# Fitting a nanobody to a mixed protein surface

How does a binder cover greasy side chains without stranding the charged ones beside them? That is the problem posed by this target, a Large polyvalent protein-associated domain-containing protein from a Spirochaetales bacterium, possibly a single domain of it.

Target sequence: MNIKHKAYIINNSAYLYLLDFEDNYDYTFYTDNYLVMDTGRIAKEQYSFDEALSEVLKKHYLKPENIVALSAEGTQELINHVDDYELVNIL

Starting nanobody: QVQLVESGGGLVQAGGSLRLSCAASGIDVRKSLLAWYRQDPGKQRALVARIDIAGMTGYDDSVKGRFTISRDNAKNTVHLQMNSLKPEDTAVYYCNAYDLLTEDDYWGQGTQVTVSS

Modelled complex:
């Protein structure tokens, strides 16, 4: 069963990862060095994936022109590099 | 070959605690969506707790404040700490992993939790 998830590059540098998981869309911002900058969730209720993306951008003062969607392969490459170890250290 | 091996289930009196463990092999828990589900006789499996790759957790309302999901990346293991157990928590509990790199879904064998009044 495929779970919808997508990565976006922000201003040719950082990353946004959006994940449709259970009752929420989970989002994570990563630095260009694959460290977690911020996390959050949008309750699914009446939002589509694209509407959830728009809400995340608005909340973080970003516009559609600030992001470029990565390919499926690009999304997998991001996941392969990221590590939540630094999140634990920051907290 | 992916394996998820659950342990820690058993019989416990109401108010007690259990810690379920799910040891994963052939899959990287750091790159997986991890969850615990429960199944009652004649029903579909229901989500109990989840944790994503960033460490964000979610819980069914019936277990909030009593159960805690956690991931031990060094041991490639996911846990469910079950506190203040109630008879209605009695069920078979399943570990689930969705590998985000391969997009394959894996399940453990299930472990019985029985809470006596």
């Amino acid at each position: 069963m495929n779970i919808k998830h997508k990565a976006y590059i922000i201003n040719n540098s950082a990353y946004l990862y959006l994940l449709d998981f259970e009752d929420n869309y989970d989002y994570t911002f990563y630095t260009d060095n694959y460290l977690v900058m911020d996390t959050g969730r949008i309750a699914k209720e009446q939002y589509s994936f694209d509407e959830a993306l728009s809400e995340v951008l608005k909340k973080h003062y970003l516009k559609p022109e600030n992001i470029v969607a990565l390919s499926a392969e690009g999304t997998q490459e991001l996941i392969n590099h990221v590590d939540d170890y630094e999140l634990v250290n920051i907290l | 070959q992916v394996q998820l091996v659950e342990s820690g289930g058993g019989l416990v009196q109401a108010g007690g605690s259990l810690r379920l463990s799910c040891a994963a092999s052939g899959i990287d828990v750091r790159k997986s969506l991890l969850a615990w589900y429960r199944q009652d006789p004649g029903k579909q499996r229901a989500l109990v707790a989840r944790i994503d790759i960033a460490g964000m957790t979610g819980y069914d309302d019936s277990v909030k404040g009593r159960f805690t999901i956690s991931r031990d990346n060094a041991k490639n293991t996911v846990h469910l700490q079950m506190n203040s157990l109630k008879p209605e928590d009695t069920a078979v509990y399943y570990c689930n992993a969705y590998d985000l790199l391969t997009e394959d879904d894996y399940w453990g064998q299930g472990t019985q939790v029985t809470v006596s009044s």

All structures here are modelled, and every effect on binding is a prediction drawn from them. Numbering is sequential along each chain rather than by an antibody scheme. Mutations are always in the binder, and each variant is compared with the working design, the best so far.

## The CDR3 loop

With L100D, is binding tightened or loosened?

Result: Greatly loosened, by the look of the prediction. Leucine rests against target H5, whereas the aspartate variant has no reliable docking position. Burying a charge in place of hydrocarbon is probably costly.

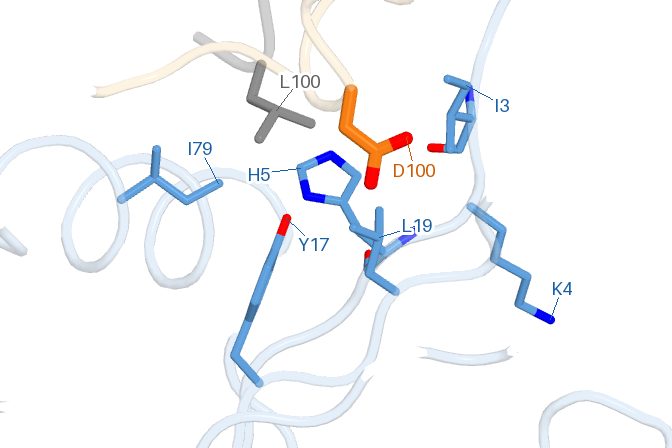
L100D overlaid on the earlier pose near target I3, H5 and I79, with the old side chain gray, the new one orange and target residues blue. Only one of the repeated predictions is pictured each time, with dashes for its possible hydrogen bonds; the discussion ignores those that don't recur across predictions.

Does I53Y + L100R tend to improve or spoil binding?

Result: It is predicted to spoil it badly. Binder I53 in CDR2 had touched target Y17, and L100 had touched H5, but now no dependable complex emerges. Either the added ring or the added charge could be responsible.

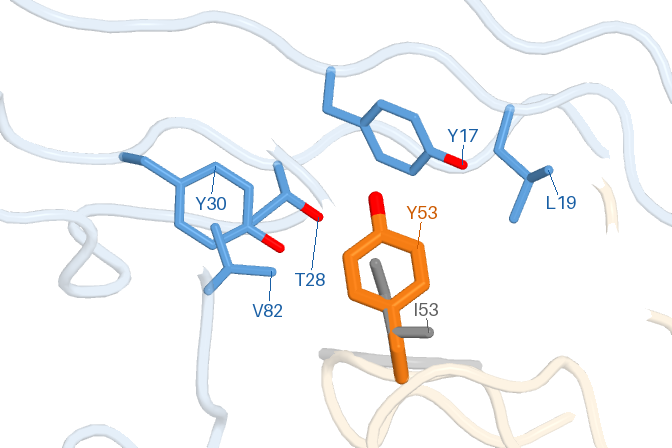
I53Y overlaid on the earlier pose near target Y17, L19 and V82.

Does L101F hurt binding?

Result: Yes, it is expected to hurt severely. Leucine lies against target helix residues Q76, I79 and N80, and its backbone hydrogen-bonds to Q76. Phenylalanine leaves the docking uncertain. Both are hydrophobic, so shape may be the obstacle.

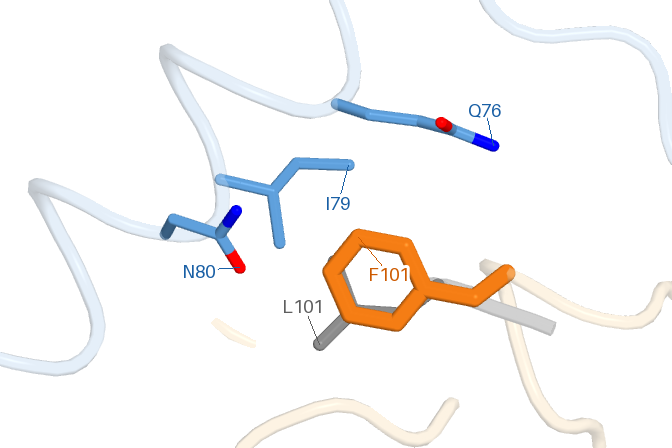
L101F beside target Q76, I79 and N80.

Does Y98I leave binding better or worse?

Result: Better, as modelled, and it becomes the working design. Tyrosine leans on target M1 and I3 and hydrogen-bonds to their backbone. Isoleucine gives up those bonds and nestles against I3 and F21, while other contacts rearrange around it. A compact nonpolar group seems to suit this greasy patch.

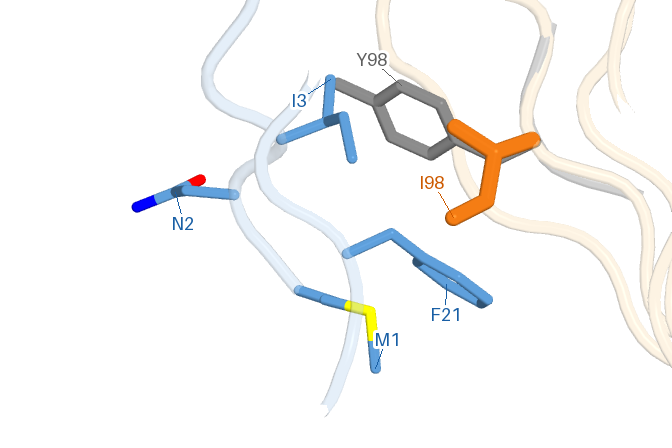
Y98I beside target M1, I3 and F21.

With E103D, does the grip tighten or loosen?

Result: It loosens in the prediction. Glutamate touches target I3 and hydrogen-bonds to H5. The shorter aspartate bonds instead to the backbone of N2 and I3, and binder L47 and I98 both lose target F21. The charge is unchanged, so reach probably matters.

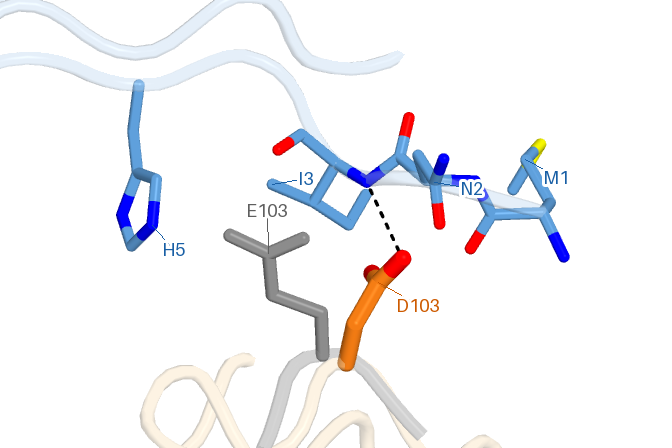
E103D beside target N2, I3 and H5.

## CDR1 and neighbouring CDR2

Is K31H + E103D likely to improve or spoil binding?

Result: It is predicted to spoil it. In the working design, binder K31 forms a salt bridge with target D83; histidine instead rests on I79 and N80. Binder D103 again trades H5 for backbone bonds. E103D is unfavorable alone, so histidine's share is unclear.

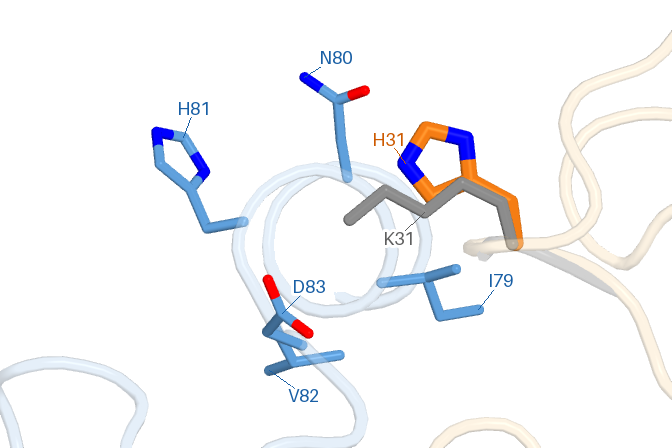
K31H beside target I79, N80 and D83.

Does I53L harm binding?

Result: Yes, the model suggests so. Isoleucine, which now touches target I79, gives way to a leucine that touches Y17, and binder A54 loses target T28. Moving the side chain's branch point may shift how the loop sits.

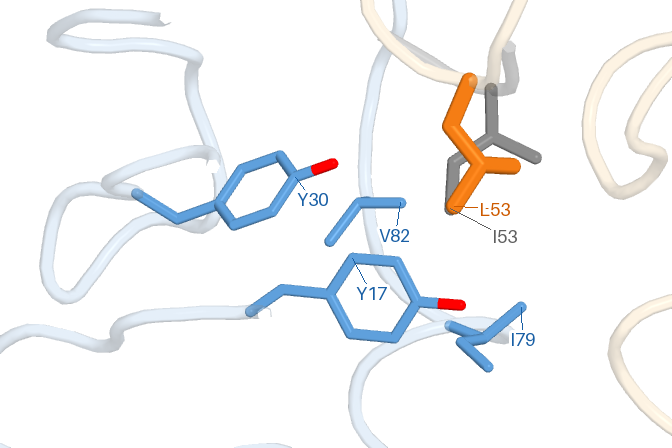
I53L beside target Y17 and I79.

Is binding better or worse with L33Q + I53L?

Result: Predicted to be better, and both mutations are carried forward. Binder L53 now spans target Y17 and I79. Glutamine at 33 covers L19 and F21 just as leucine does, and binder A35 replaces L47 against F21. Since I53L alone loses ground, L33Q makes the difference in this pairing, though its own contacts do not explain why.

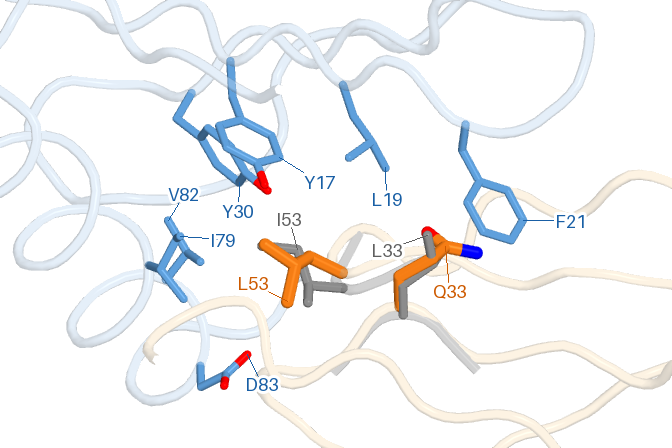
L33Q + I53L beside target Y17, L19, F21 and I79.

## CDR2 and the target's strands

With D52Y, is binding tightened or loosened?

Result: Sharply loosened, going by the model. Aspartate sits close to target D26, where like charges repel. Tyrosine removes that charge, yet no convincing complex forms, perhaps because the ring is too large.

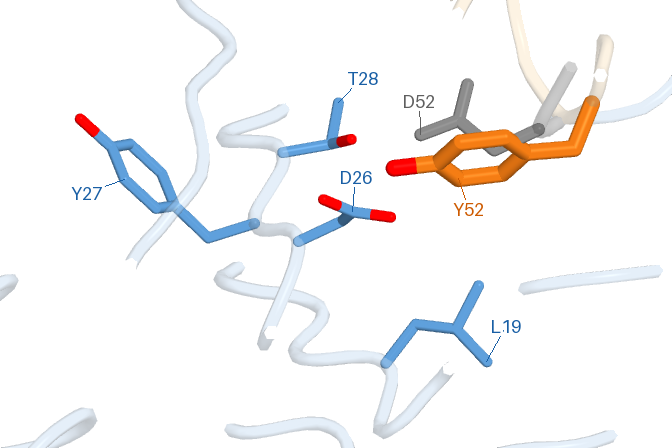
D52Y beside target L19, D26 and T28.

Would R50P improve or spoil binding?

Result: It is expected to spoil it badly. Although near the target's positive R41, the binder's arginine makes a salt bridge with D26, lies against F21 and hydrogen-bonds to that residue's backbone. Proline cannot supply those polar bonds and may distort the strand, and the model finds no trustworthy arrangement.

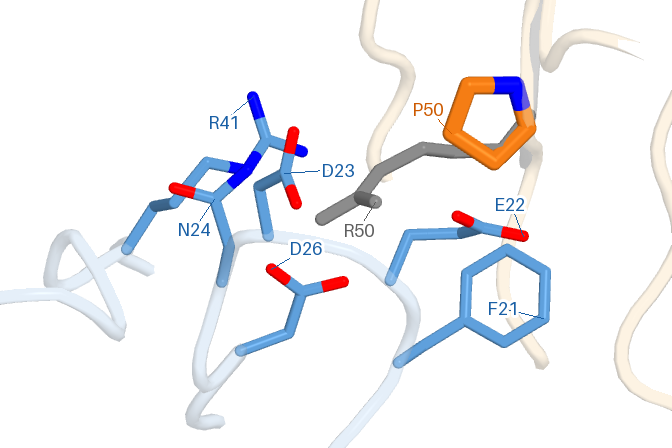
R50P overlaid on the earlier pose near target F21, D26 and R41.

Does D52N hurt binding?

Result: No, it is predicted to help, and it joins the working design. Asparagine hydrogen-bonds to target D26, replacing a repulsion with an attraction at almost the same size, which is the likely benefit. Meanwhile binder L100 gains target I3, and binder M56 loses D26 and T39.

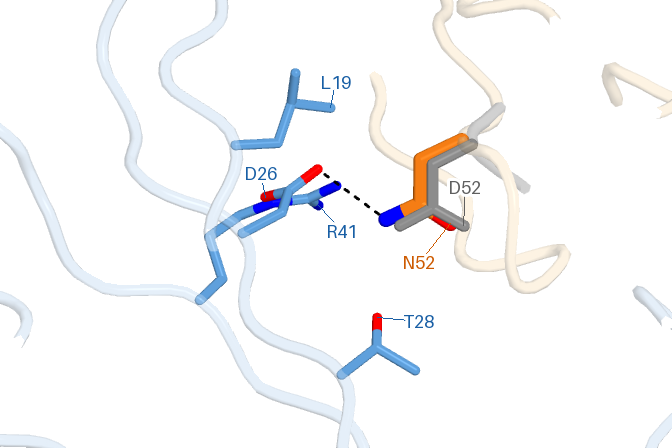
D52N beside target D26, T28 and R41.

Does A54N leave binding better or worse?

Result: Worse, as computed. Alanine simply touches target T28. Asparagine keeps that contact and adds hydrogen bonds to T28 and Y30, while binder Q33 loses target L19. The new bonds may not repay the cost of stripping water from the amide.

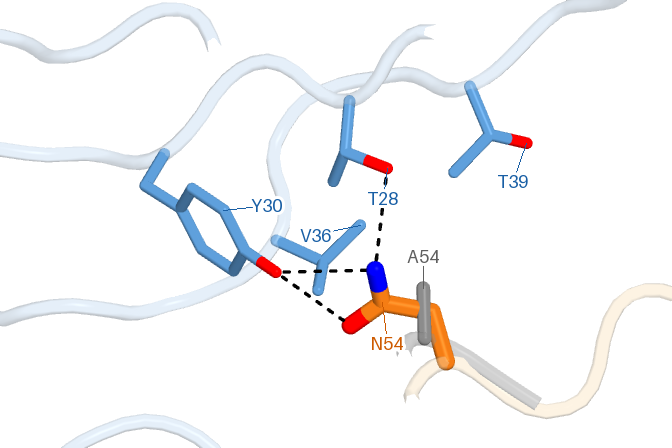
A54N beside target T28 and Y30.

With L53G, is the hold tighter or looser?

Result: Much looser, by the look of the prediction. Leucine by now bridges target Y17, I79 and V82, whereas glycine keeps no lasting contact. Binder Q33 also slips off target L19. Removing the side chain probably leaves a hydrophobic hollow unfilled.

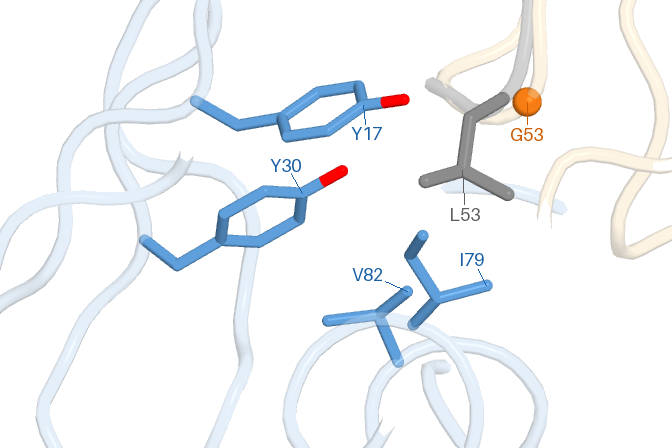
L53G beside target Y17, I79 and V82.

## Across CDR2 and CDR3

Does N52S + L100G tend to improve or spoil binding?

Result: It is predicted to spoil it severely. Binder N52 had bonded to target D26, and L100 had covered I3, H5 and I79. With both shortened, the nanobody has no credible placement, and the two effects cannot be separated.

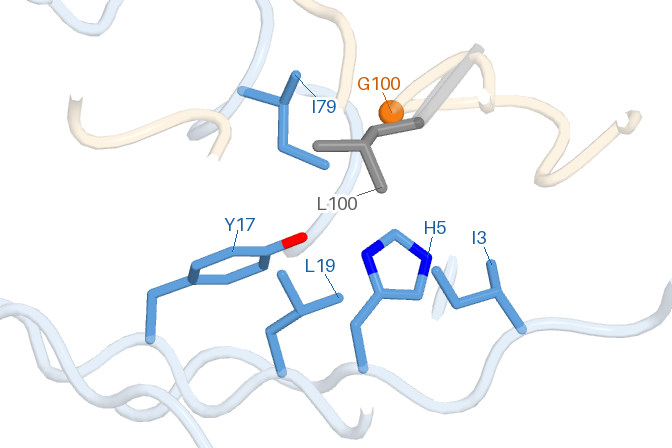
L100G overlaid on the earlier pose near target I3, H5 and I79.

Does M56W + I98Y hurt binding?

Result: Yes, heavily, according to the model. Methionine had lain along target G40 and R41, and isoleucine against I3 and F21. With two large rings, the docking becomes unreliable. Crowding is plausible, but the starting design accommodates Y98, and tryptophan is not tested alone.

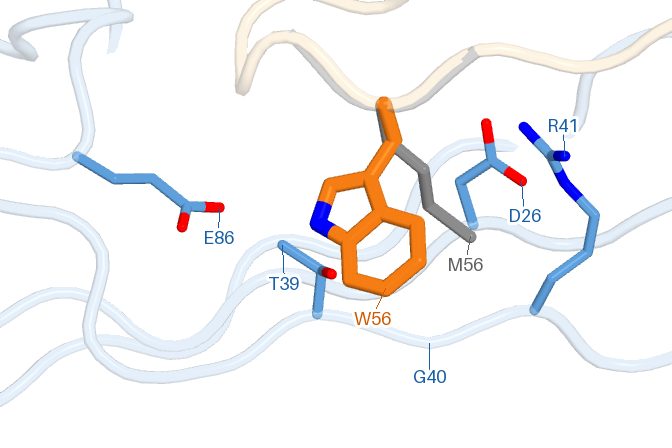
M56W overlaid on the earlier pose near target T39, G40 and R41.

Is binding better or worse with G55F + I98V?

Result: Worse, in the prediction. Glycine only grazes target D84, and phenylalanine finds no stable partner. Valine keeps target I3 but no longer reaches F21, and binder L53 loses V82. Either mutation could contribute.

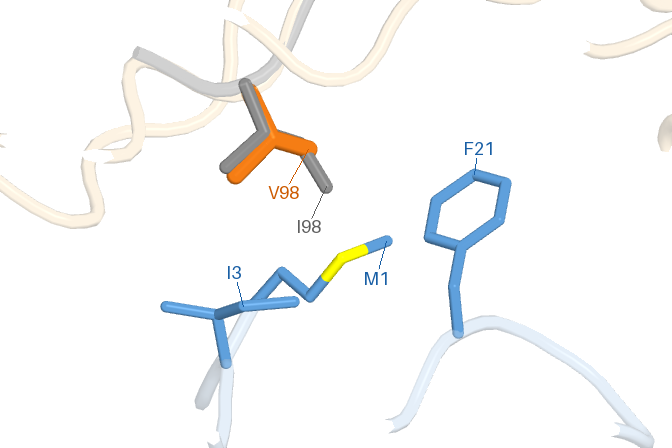
I98V beside target I3 and F21.

## What this target wants

The best design overall carries L33Q + D52N + I53L + Y98I. It is predicted to bind far better than the start, with a confidently modelled interface.

Final sequence: QVQLVESGGGLVQAGGSLRLSCAASGIDVRKSQLAWYRQDPGKQRALVARINLAGMTGYDDSVKGRFTISRDNAKNTVHLQMNSLKPEDTAVYYCNAIDLLTEDDYWGQGTQVTVSS

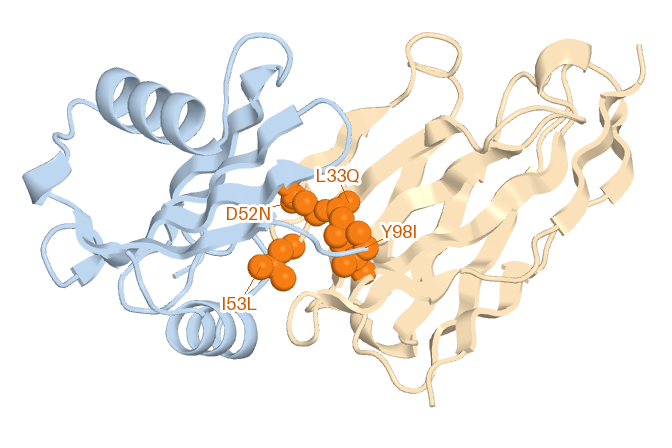
The whole final complex, with the target pale blue, the binder pale orange and side chains that differ from the start as orange spheres.

The predictions favor medium-sized aliphatic side chains on the target's hydrophobic surface: binder I98 against I3 and F21, L100 against I3, H5 and I79, and L101 along the helix. Binder L53 fills the space by target Y17, I79 and V82, but is favored only in company with Q33.

Around this packing, they favor polar groups of the right reach. Target D26 is served by a positive R50 and a small, neutral N52, and target H5 by the full length of E103. Binder K31, which bonds to the target backbone at I79, N80 and V82 in the final model, is also retained.

The predictions argue against a negative charge at binder 52 or 100, large rings at 52 or 101, proline at 50 and glycine at 53. They also favor keeping A54 small, a reminder that extra hydrogen bonds need not make a better fit.